# Reading a minibinder's interface with a Streptomyces AMP-binding enzyme domain

A loop proline, cupped by aromatic side chains from the binder, is the landmark of this site on a Streptomyces AMP-binding enzyme C-terminal domain-containing protein.

The target sequence: MLAVDLVRRGAARFAGRTAVHVVYPREVEDALVSHPAVGQCAVVGAPDATWAEAVTAFVTLRPGAAASEAALRDHVRARLAGCKVPKKVHFVETIPYSPVGEILRRALRDPLWEGK

The 78-residue starting minibinder: RFREVARRMEELFAEDEDDEKLGEFLREMARQSSSFEEMIRNIRRRYDRSAKGIPKSSRELFIRYIMTKFRKIAAELQ

Predicted starting complex, target first:
Amino acid sequence: MLAVDLVRRGAARFAGRTAVHVVYPREVEDALVSHPAVGQCAVVGAPDATWAEAVTAFVTLRPGAAASEAALRDHVRARLAGCKVPKKVHFVETIPYSPVGEILRRALRDPLWEGK
Amino acid sequence: RFREVARRMEELFAEDEDDEKLGEFLREMARQSSSFEEMIRNIRRRYDRSAKGIPKSSRELFIRYIMTKFRKIAAELQ
Repeated sequence: MLAVDLVRRGAARFAGRTAVHVVYPREVEDALVSHPAVGQCAVVGAPDATWAEAVTAFVTLRPGAAASEAALRDHVRARLAGCKVPKKVHFVETIPYSPVGEILRRALRDPLWEGK
Repeated sequence: RFREVARRMEELFAEDEDDEKLGEFLREMARQSSSFEEMIRNIRRRYDRSAKGIPKSSRELFIRYIMTKFRKIAAELQ
């Protein structure tokens, strides 16, 4: 799926295209968490004026560690195709987890889409 | 009632492959509960039994989202 660019031209666009070439959050999250400064992370799709939907990451840093958004994006670029590189990285203090260890991505994603 | 709201919440999570396990978890918590307050209490107890001490802030974010979503669905049913 070209979640980031081609959907704005089609008529039944999102409904008919959601299953093809989807960026999988876990793949990007695994790449991010491999960076030594990253503690936890979660990846979601966010609204984007240019591409309709952009790969977006939320990251916690390990205590005492530092990394810039640019450094994390470069880290992912070195490991994954360019379309999977987060357009934006938000540094946060915590990521919501369920008692069974699953990331609640909706808690991070839903506020980004309010009013859209 | 509680059961109808819980069922709709479970269905919402079950529609997304990324949320399937969360939907299953919420279904189990609802099955063990007869009210929303009891369901939240059961979810909190489940954190206490986790082998990996999930941070308190992560628990509160999860609980806050569930409470907000439950209230929104309940309002839509009224």

That proline is target Pro99, in a loop running from Thr94 to Leu104, and binder Phe25, Tyr47 and Phe62 gather around it. The target helix that follows offers Arg106 to binder Asp19, and Asp110 to binder Tyr65 and Lys69.

All structures and effects described here come from computational predictions assessed at the binding interface, not from measurements. Each variant is built on and compared with the reference, the best design so far, which is initially the starting design.

## Asp19Leu + Leu61Phe + Phe62Gln

With Asp19Leu + Leu61Phe + Phe62Gln, predicted affinity decreases sharply. The binder cannot be placed reliably, so only the old contacts guide us. Leucine cannot keep binder Asp19's salt bridge to target Arg106, phenylalanine adds bulk where binder Leu61 meets target Thr94 and Pro96, and glutamine replaces a ring lying against target Tyr97, Ser98, Pro99 and Leu104. Any of these could contribute.

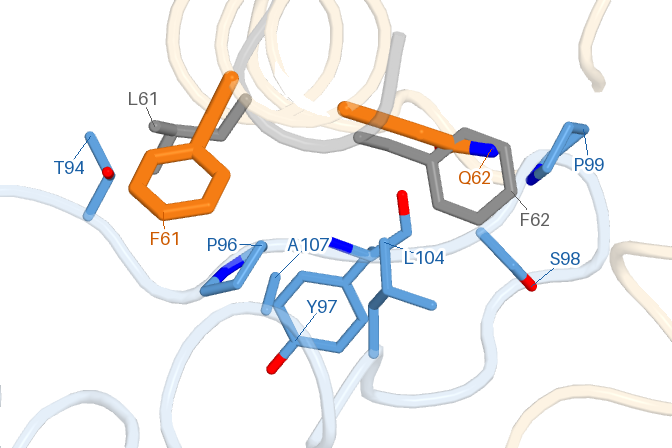
Binder Phe62Gln and Leu61Phe near target Thr94, Pro96, Tyr97 and Leu104, with old side chains gray, new ones orange and target residues blue. These views use one predicted model apiece and draw its polar contacts as dashes; the text goes by what most predictions agree on, which may be fewer bonds.

## Ser58Tyr

Ser58Tyr causes a large decrease in predicted affinity. In the reference, binder Ser58 hydrogen-bonds to the backbone of target Ile95; with tyrosine, no dependable binding mode emerges. Serine reaches a backbone only at close range, so the likely problem is that a long aromatic side chain has no room here.

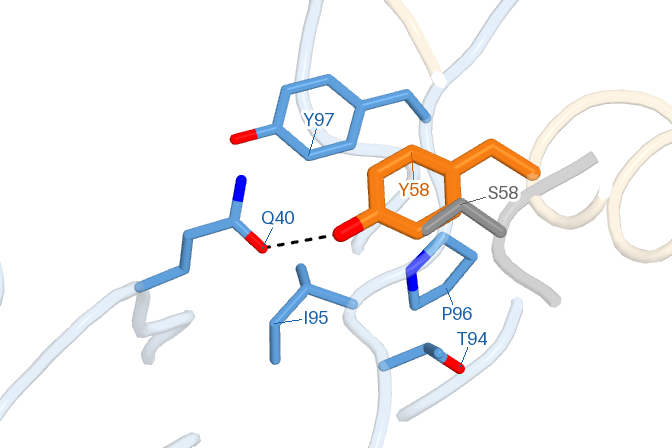
Binder Ser58Tyr beside target Thr94, Ile95, Pro96 and Tyr97.

## Leu22Met + Tyr47Val

Predicted affinity decreases steeply for Leu22Met + Tyr47Val, and the binder's position becomes uncertain. Binder Leu22 normally rests against target Glu102 and Leu104, while binder Tyr47 covers target Tyr97 through Pro99 and hydrogen-bonds to the Tyr97 backbone. Valine has neither that reach nor the hydroxyl, which makes it a plausible cause, although the more flexible methionine may also cost something.

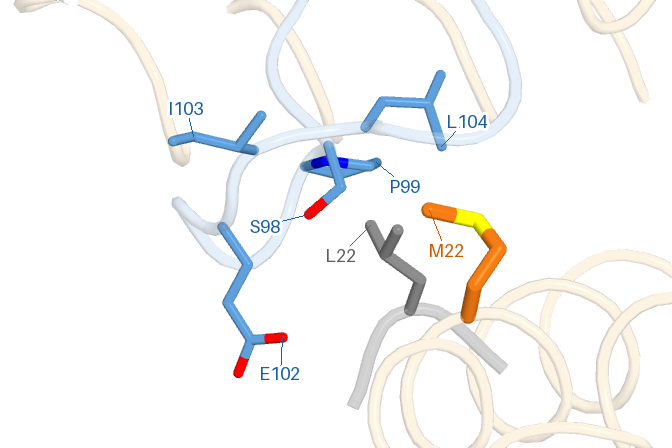
Binder Leu22Met with target Ser98, Glu102, Ile103 and Leu104.

## Leu12Phe + Asp18Glu + Phe62Asp

Combining Leu12Phe + Asp18Glu + Phe62Asp decreases predicted affinity greatly, leaving no trustworthy model of the complex. In the reference, binder Leu12 contacts target Arg106, and binder Asp18 only grazes target Pro25 and Arg105. Aspartate at binder position 62 would put a charge beside target Pro99 and Leu104, where shedding its water is probably expensive, but the variant does not isolate that effect.

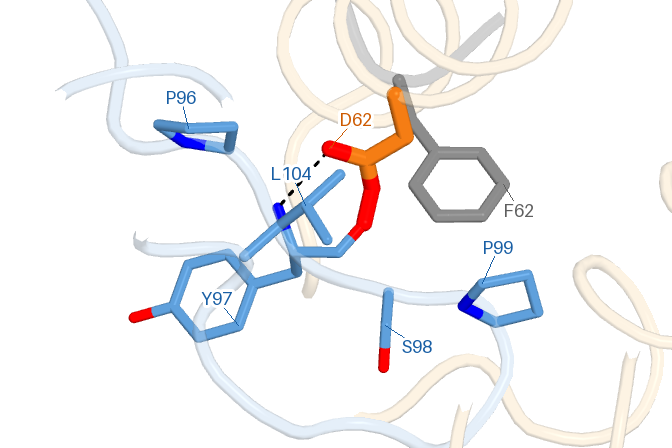
Binder Phe62Asp among target Tyr97, Ser98, Pro99 and Leu104.

## Lys21Arg + Ser35Gly

Lys21Arg + Ser35Gly leaves predicted affinity essentially unchanged. Binder Lys21 leans on target Glu102, and arginine turns that contact into a salt bridge. Binder position 35, in a loop, has no lasting target contact with either side chain. The new ion pair may only repay its desolvation cost, and the starting design remains the reference.

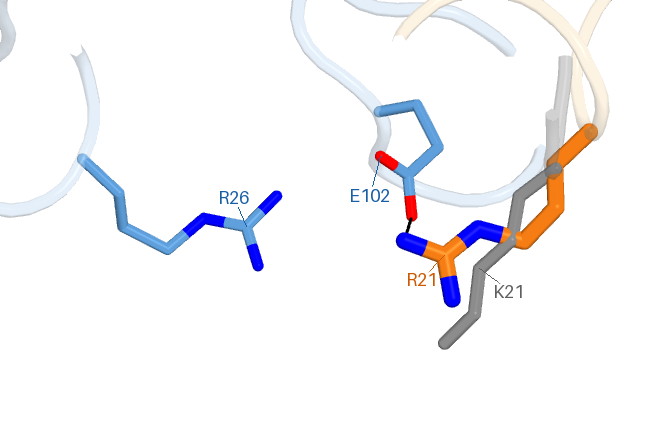
Binder Lys21Arg with target Arg26 and Glu102.

## Leu12Glu

Predicted affinity holds about level with Leu12Glu, which is not kept. Binder residue 12 stops packing against target Arg106 but retains its backbone hydrogen bond to it, and binder Ser58 gains a contact with target Tyr97. The glutamate forms no salt bridge: putting an acid near an arginine does not ensure that they pair.

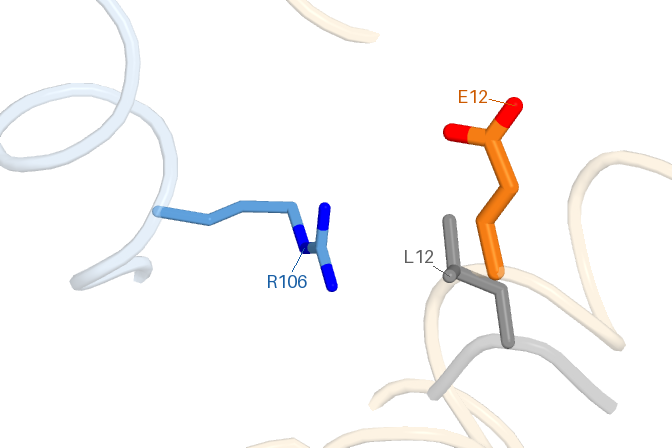
Binder Leu12Glu next to target Arg106.

## Ser57Ala

Ser57Ala increases predicted affinity and gives a new reference. Alanine gives up the serine's hydrogen bond to target Thr94 while staying in contact with it. Next door, binder Ser58 gains a hydrogen bond to the backbone of target Tyr97, and farther off, binder Ile43 loses touch with target Pro99. Alanine favors helices, and it may let the binder's fourth helix settle better against the loop backbone.

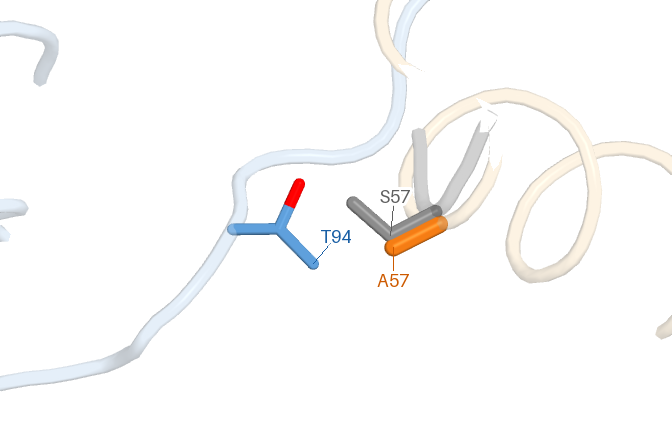
Binder Ser57Ala beside target Thr94.

## Leu12Ala

On the Ala57 reference, Leu12Ala decreases predicted affinity. Binder residue 12 makes the same backbone hydrogen bond to target Arg106 before and after, so the contacts do not explain the loss. Since glutamate is tolerated here in the starting design, a longer side chain may help support the binder's first helix.

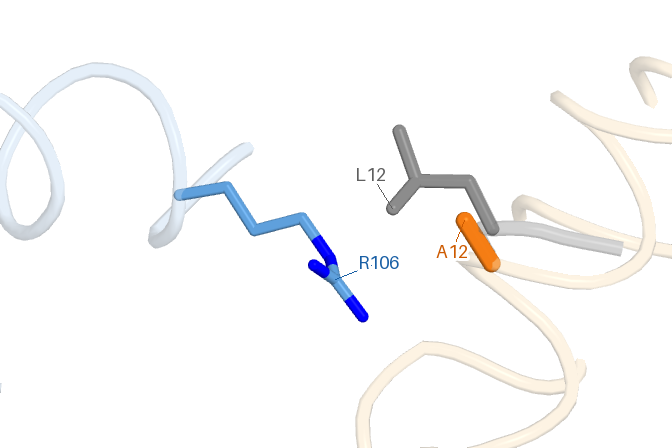
Binder Leu12Ala next to target Arg106.

## Leu22Phe + Arg46Phe

The pair Leu22Phe + Arg46Phe brings a large decrease in predicted affinity, with no convincing docked arrangement. In the reference, binder Leu22 sits against target Glu102 and Leu104, and binder Arg46 against target Pro99. A rigid ring may overfill the leucine's space, or losing the arginine may matter; the two cannot be separated here.

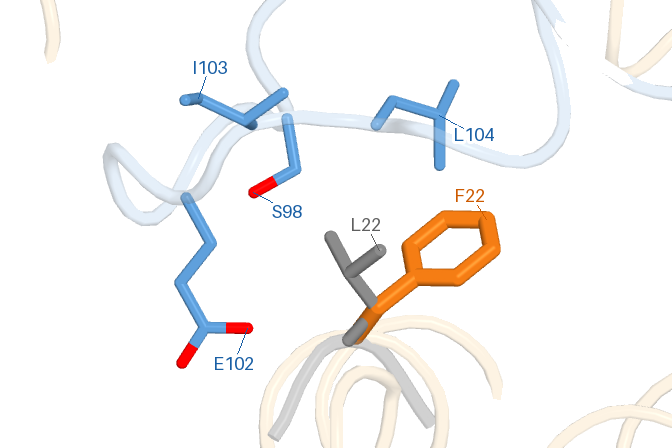
Binder Leu22Phe with target Ser98, Glu102, Ile103 and Leu104.

## Glu10Val + Leu12Ala + Phe62Thr

For Glu10Val + Leu12Ala + Phe62Thr, predicted affinity stays much the same, and the reference stands. Binder Thr62 loses the ring's contacts with target Ser98 and Pro99, but still touches Tyr97 and Leu104 and adds a hydrogen bond to the Tyr97 backbone. Binder position 10 stays off the interface, and Ala12 keeps the backbone bond to target Arg106.

Among other shifts, binder Lys21 gains a salt bridge to target Glu102, while binder Lys69 loses its bridge to target Asp110 and approaches the like-charged Arg106. Because Leu12Ala alone is unfavorable, something here seems to compensate, possibly the threonine.

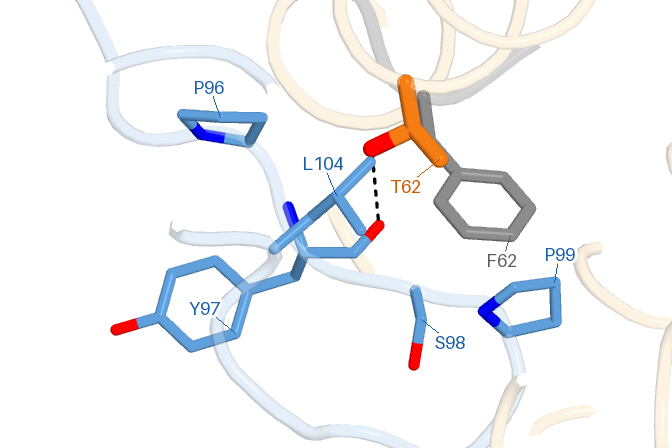
Binder Phe62Thr among target Tyr97, Ser98, Pro99 and Leu104.

## Ile54Val

Ile54Val makes no appreciable difference to predicted affinity and is not carried forward. Either side chain in this binder loop lies against target Tyr97, so isoleucine's extra carbon appears dispensable. The salt bridge between binder Lys21 and target Glu102 turns up again without a net gain.

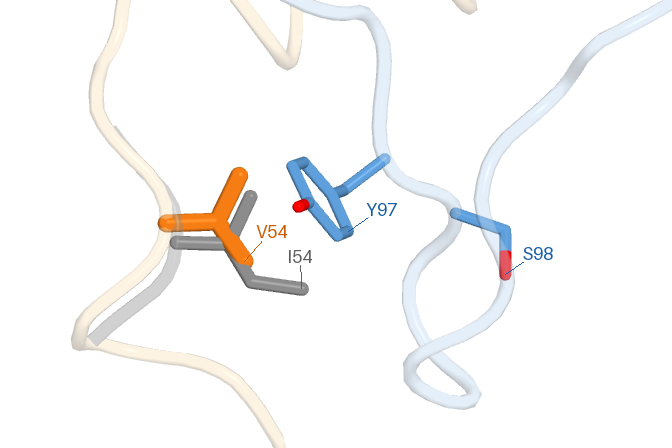
Binder Ile54Val beside target Tyr97 and Ser98.

## Asp18Glu + Thr68Lys

With Asp18Glu + Thr68Lys, predicted affinity increases, and both mutations join Ala57 in the reference. Binder Asp18 only brushes target Arg8 and Arg105, whereas glutamate, a methylene longer, forms a salt bridge with Arg105 and rests on target Pro25. Binder Lys68 just reaches target Glu114, where threonine has no persistent contact, and binder Asp16 gains a bridge to target Arg106. Better reach toward opposite charges is a reasonable explanation, though neither mutation is tested alone.

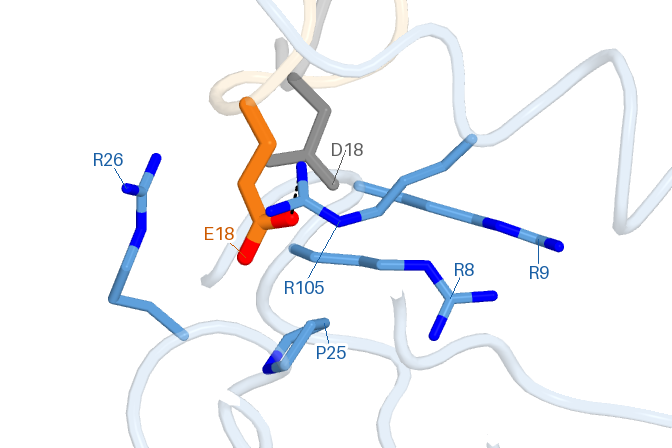
Binder Asp18Glu with target Arg8, Pro25 and Arg105.

## Phe25Tyr + Lys52Phe

Phe25Tyr + Lys52Phe decreases predicted affinity sharply. Binder Tyr25 keeps the phenylalanine's contacts with target Pro99 and Val100, and binder Phe52 adds contacts with target Val100 and Gly101 that lysine lacks. The contacts alone therefore do not account for the result. A poorly accommodated hydroxyl or a disturbed binder loop could be responsible.

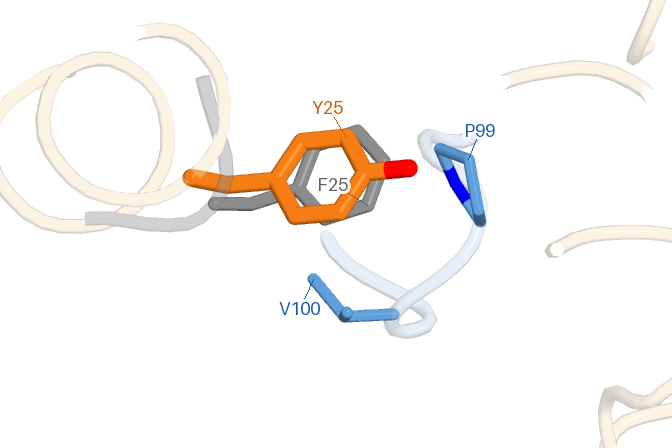
Binder Phe25Tyr against target Pro99 and Val100.

## Glu15Trp + Glu17Gln + Leu22Lys

Predicted affinity decreases with Glu15Trp + Glu17Gln + Leu22Lys. Binder Lys22 keeps the leucine's contact with target Leu104, and also touches target Ser98, pairs with Glu102 and hydrogen-bonds to the Ile103 backbone. However, binder Phe25 loses target Val100. The other mutations remove acids that lightly touch target arginines (binder Glu15 near Arg9 and Arg106, binder Glu17 near Arg8). Partly burying a lysine, or weakening that attraction, may outweigh the new bonds.

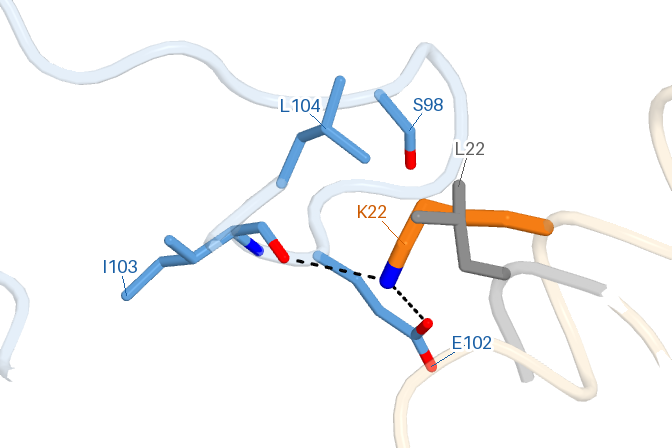
Binder Leu22Lys with target Ser98, Glu102, Ile103 and Leu104.

## Lys21Arg + Arg46Tyr + Phe62Thr

Together, Lys21Arg + Arg46Tyr + Phe62Thr increase predicted affinity, and all three enter the reference. Binder Arg21 upgrades the lysine's contact with target Glu102 to a salt bridge and also reaches target Val100. Binder Tyr46 takes over from arginine on target Pro99, and aromatic rings generally pack well against proline. Binder Thr62 exchanges the phenylalanine's broad coverage for a hydrogen bond to the target Tyr97 backbone, retaining target Leu104.

The gain comes despite losses that include binder Asp16's bridge to target Arg106. Arg21 and Thr62 each appear in earlier neutral variants, so Tyr46 or the combination may be responsible, but the backgrounds differ.

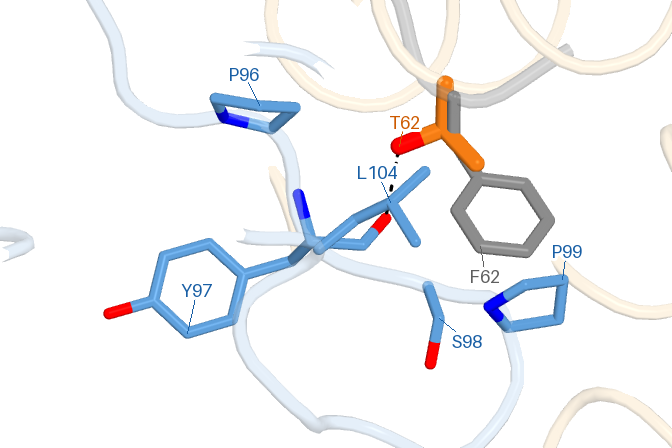
Binder Phe62Thr alongside target Pro96, Tyr97, Pro99 and Leu104.

## Phe13Ala + Tyr65Met

After Phe13Ala + Tyr65Met, predicted affinity decreases greatly, and the complex is no longer modelled with confidence. In the reference, binder Phe13 and Tyr65 both lie against target Arg106. Tyr65 also covers target Leu104, Ala107 and Asp110, hydrogen-bonding to the last. Removing both rings probably leaves this target helix poorly held, though the share of each is unknown.

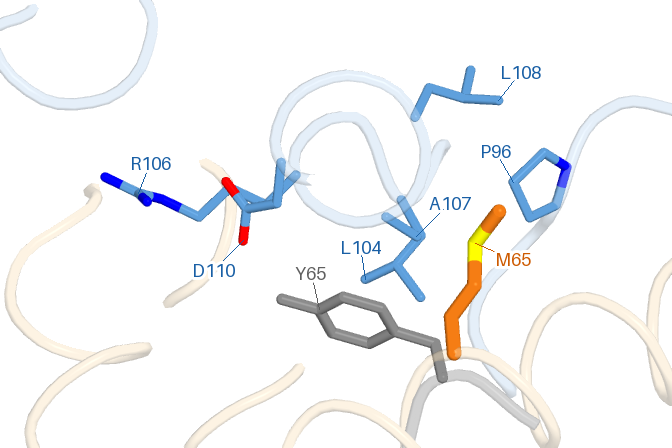
Binder Tyr65Met with target Leu104, Arg106, Ala107 and Asp110.

## Ser57Ala + Asp18Glu + Thr68Lys + Lys21Arg + Arg46Tyr + Phe62Thr

The best design overall carries these six mutations, and its predicted affinity is far above that of the start. Its interface is modelled confidently and includes a salt bridge from binder Lys68 to target Glu114.

The final sequence: RFREVARRMEELFAEDEEDERLGEFLREMARQSSSFEEMIRNIRRYYDRSAKGIPKASRELTIRYIMKKFRKIAAELQ

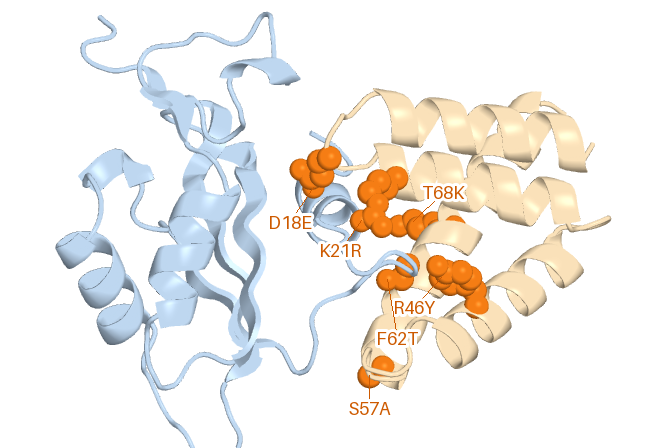
The whole final complex, with the target pale blue, the binder pale orange and side chains that differ from the start as orange spheres.

## What this target wants from a binder

The predictions favor aromatic rings around target Pro99, supplied by binder Phe25, Tyr46 and Tyr47, with binder Leu22 against target Leu104. They also favor hydrogen bonds to the loop's backbone at target Ile95 and Tyr97, made by binder Tyr47, Ser58 and Thr62. Small side chains suit binder positions 57 and 58, while position 62 accepts phenylalanine or threonine.

Around this center, the favored design matches charges: binder Glu18 and Asp19 meet target Arg105 and Arg106, and binder Arg21, Lys68 and Lys69 meet target Glu102, Glu114 and Asp110, respectively. Binder Phe13 and Tyr65 add aromatic cover on the target helix.

Single mutations argue against tyrosine at binder position 58 and alanine at 12. With less certainty, combined mutations argue against glutamine or aspartate at 62, replacing Leu22, pairing Tyr25 with Phe52, and removing the rings at 13, 47 or 65. Extra contacts alone do not reliably increase predicted affinity; the predictions appear to favor side chains whose size and polarity also fit their surroundings.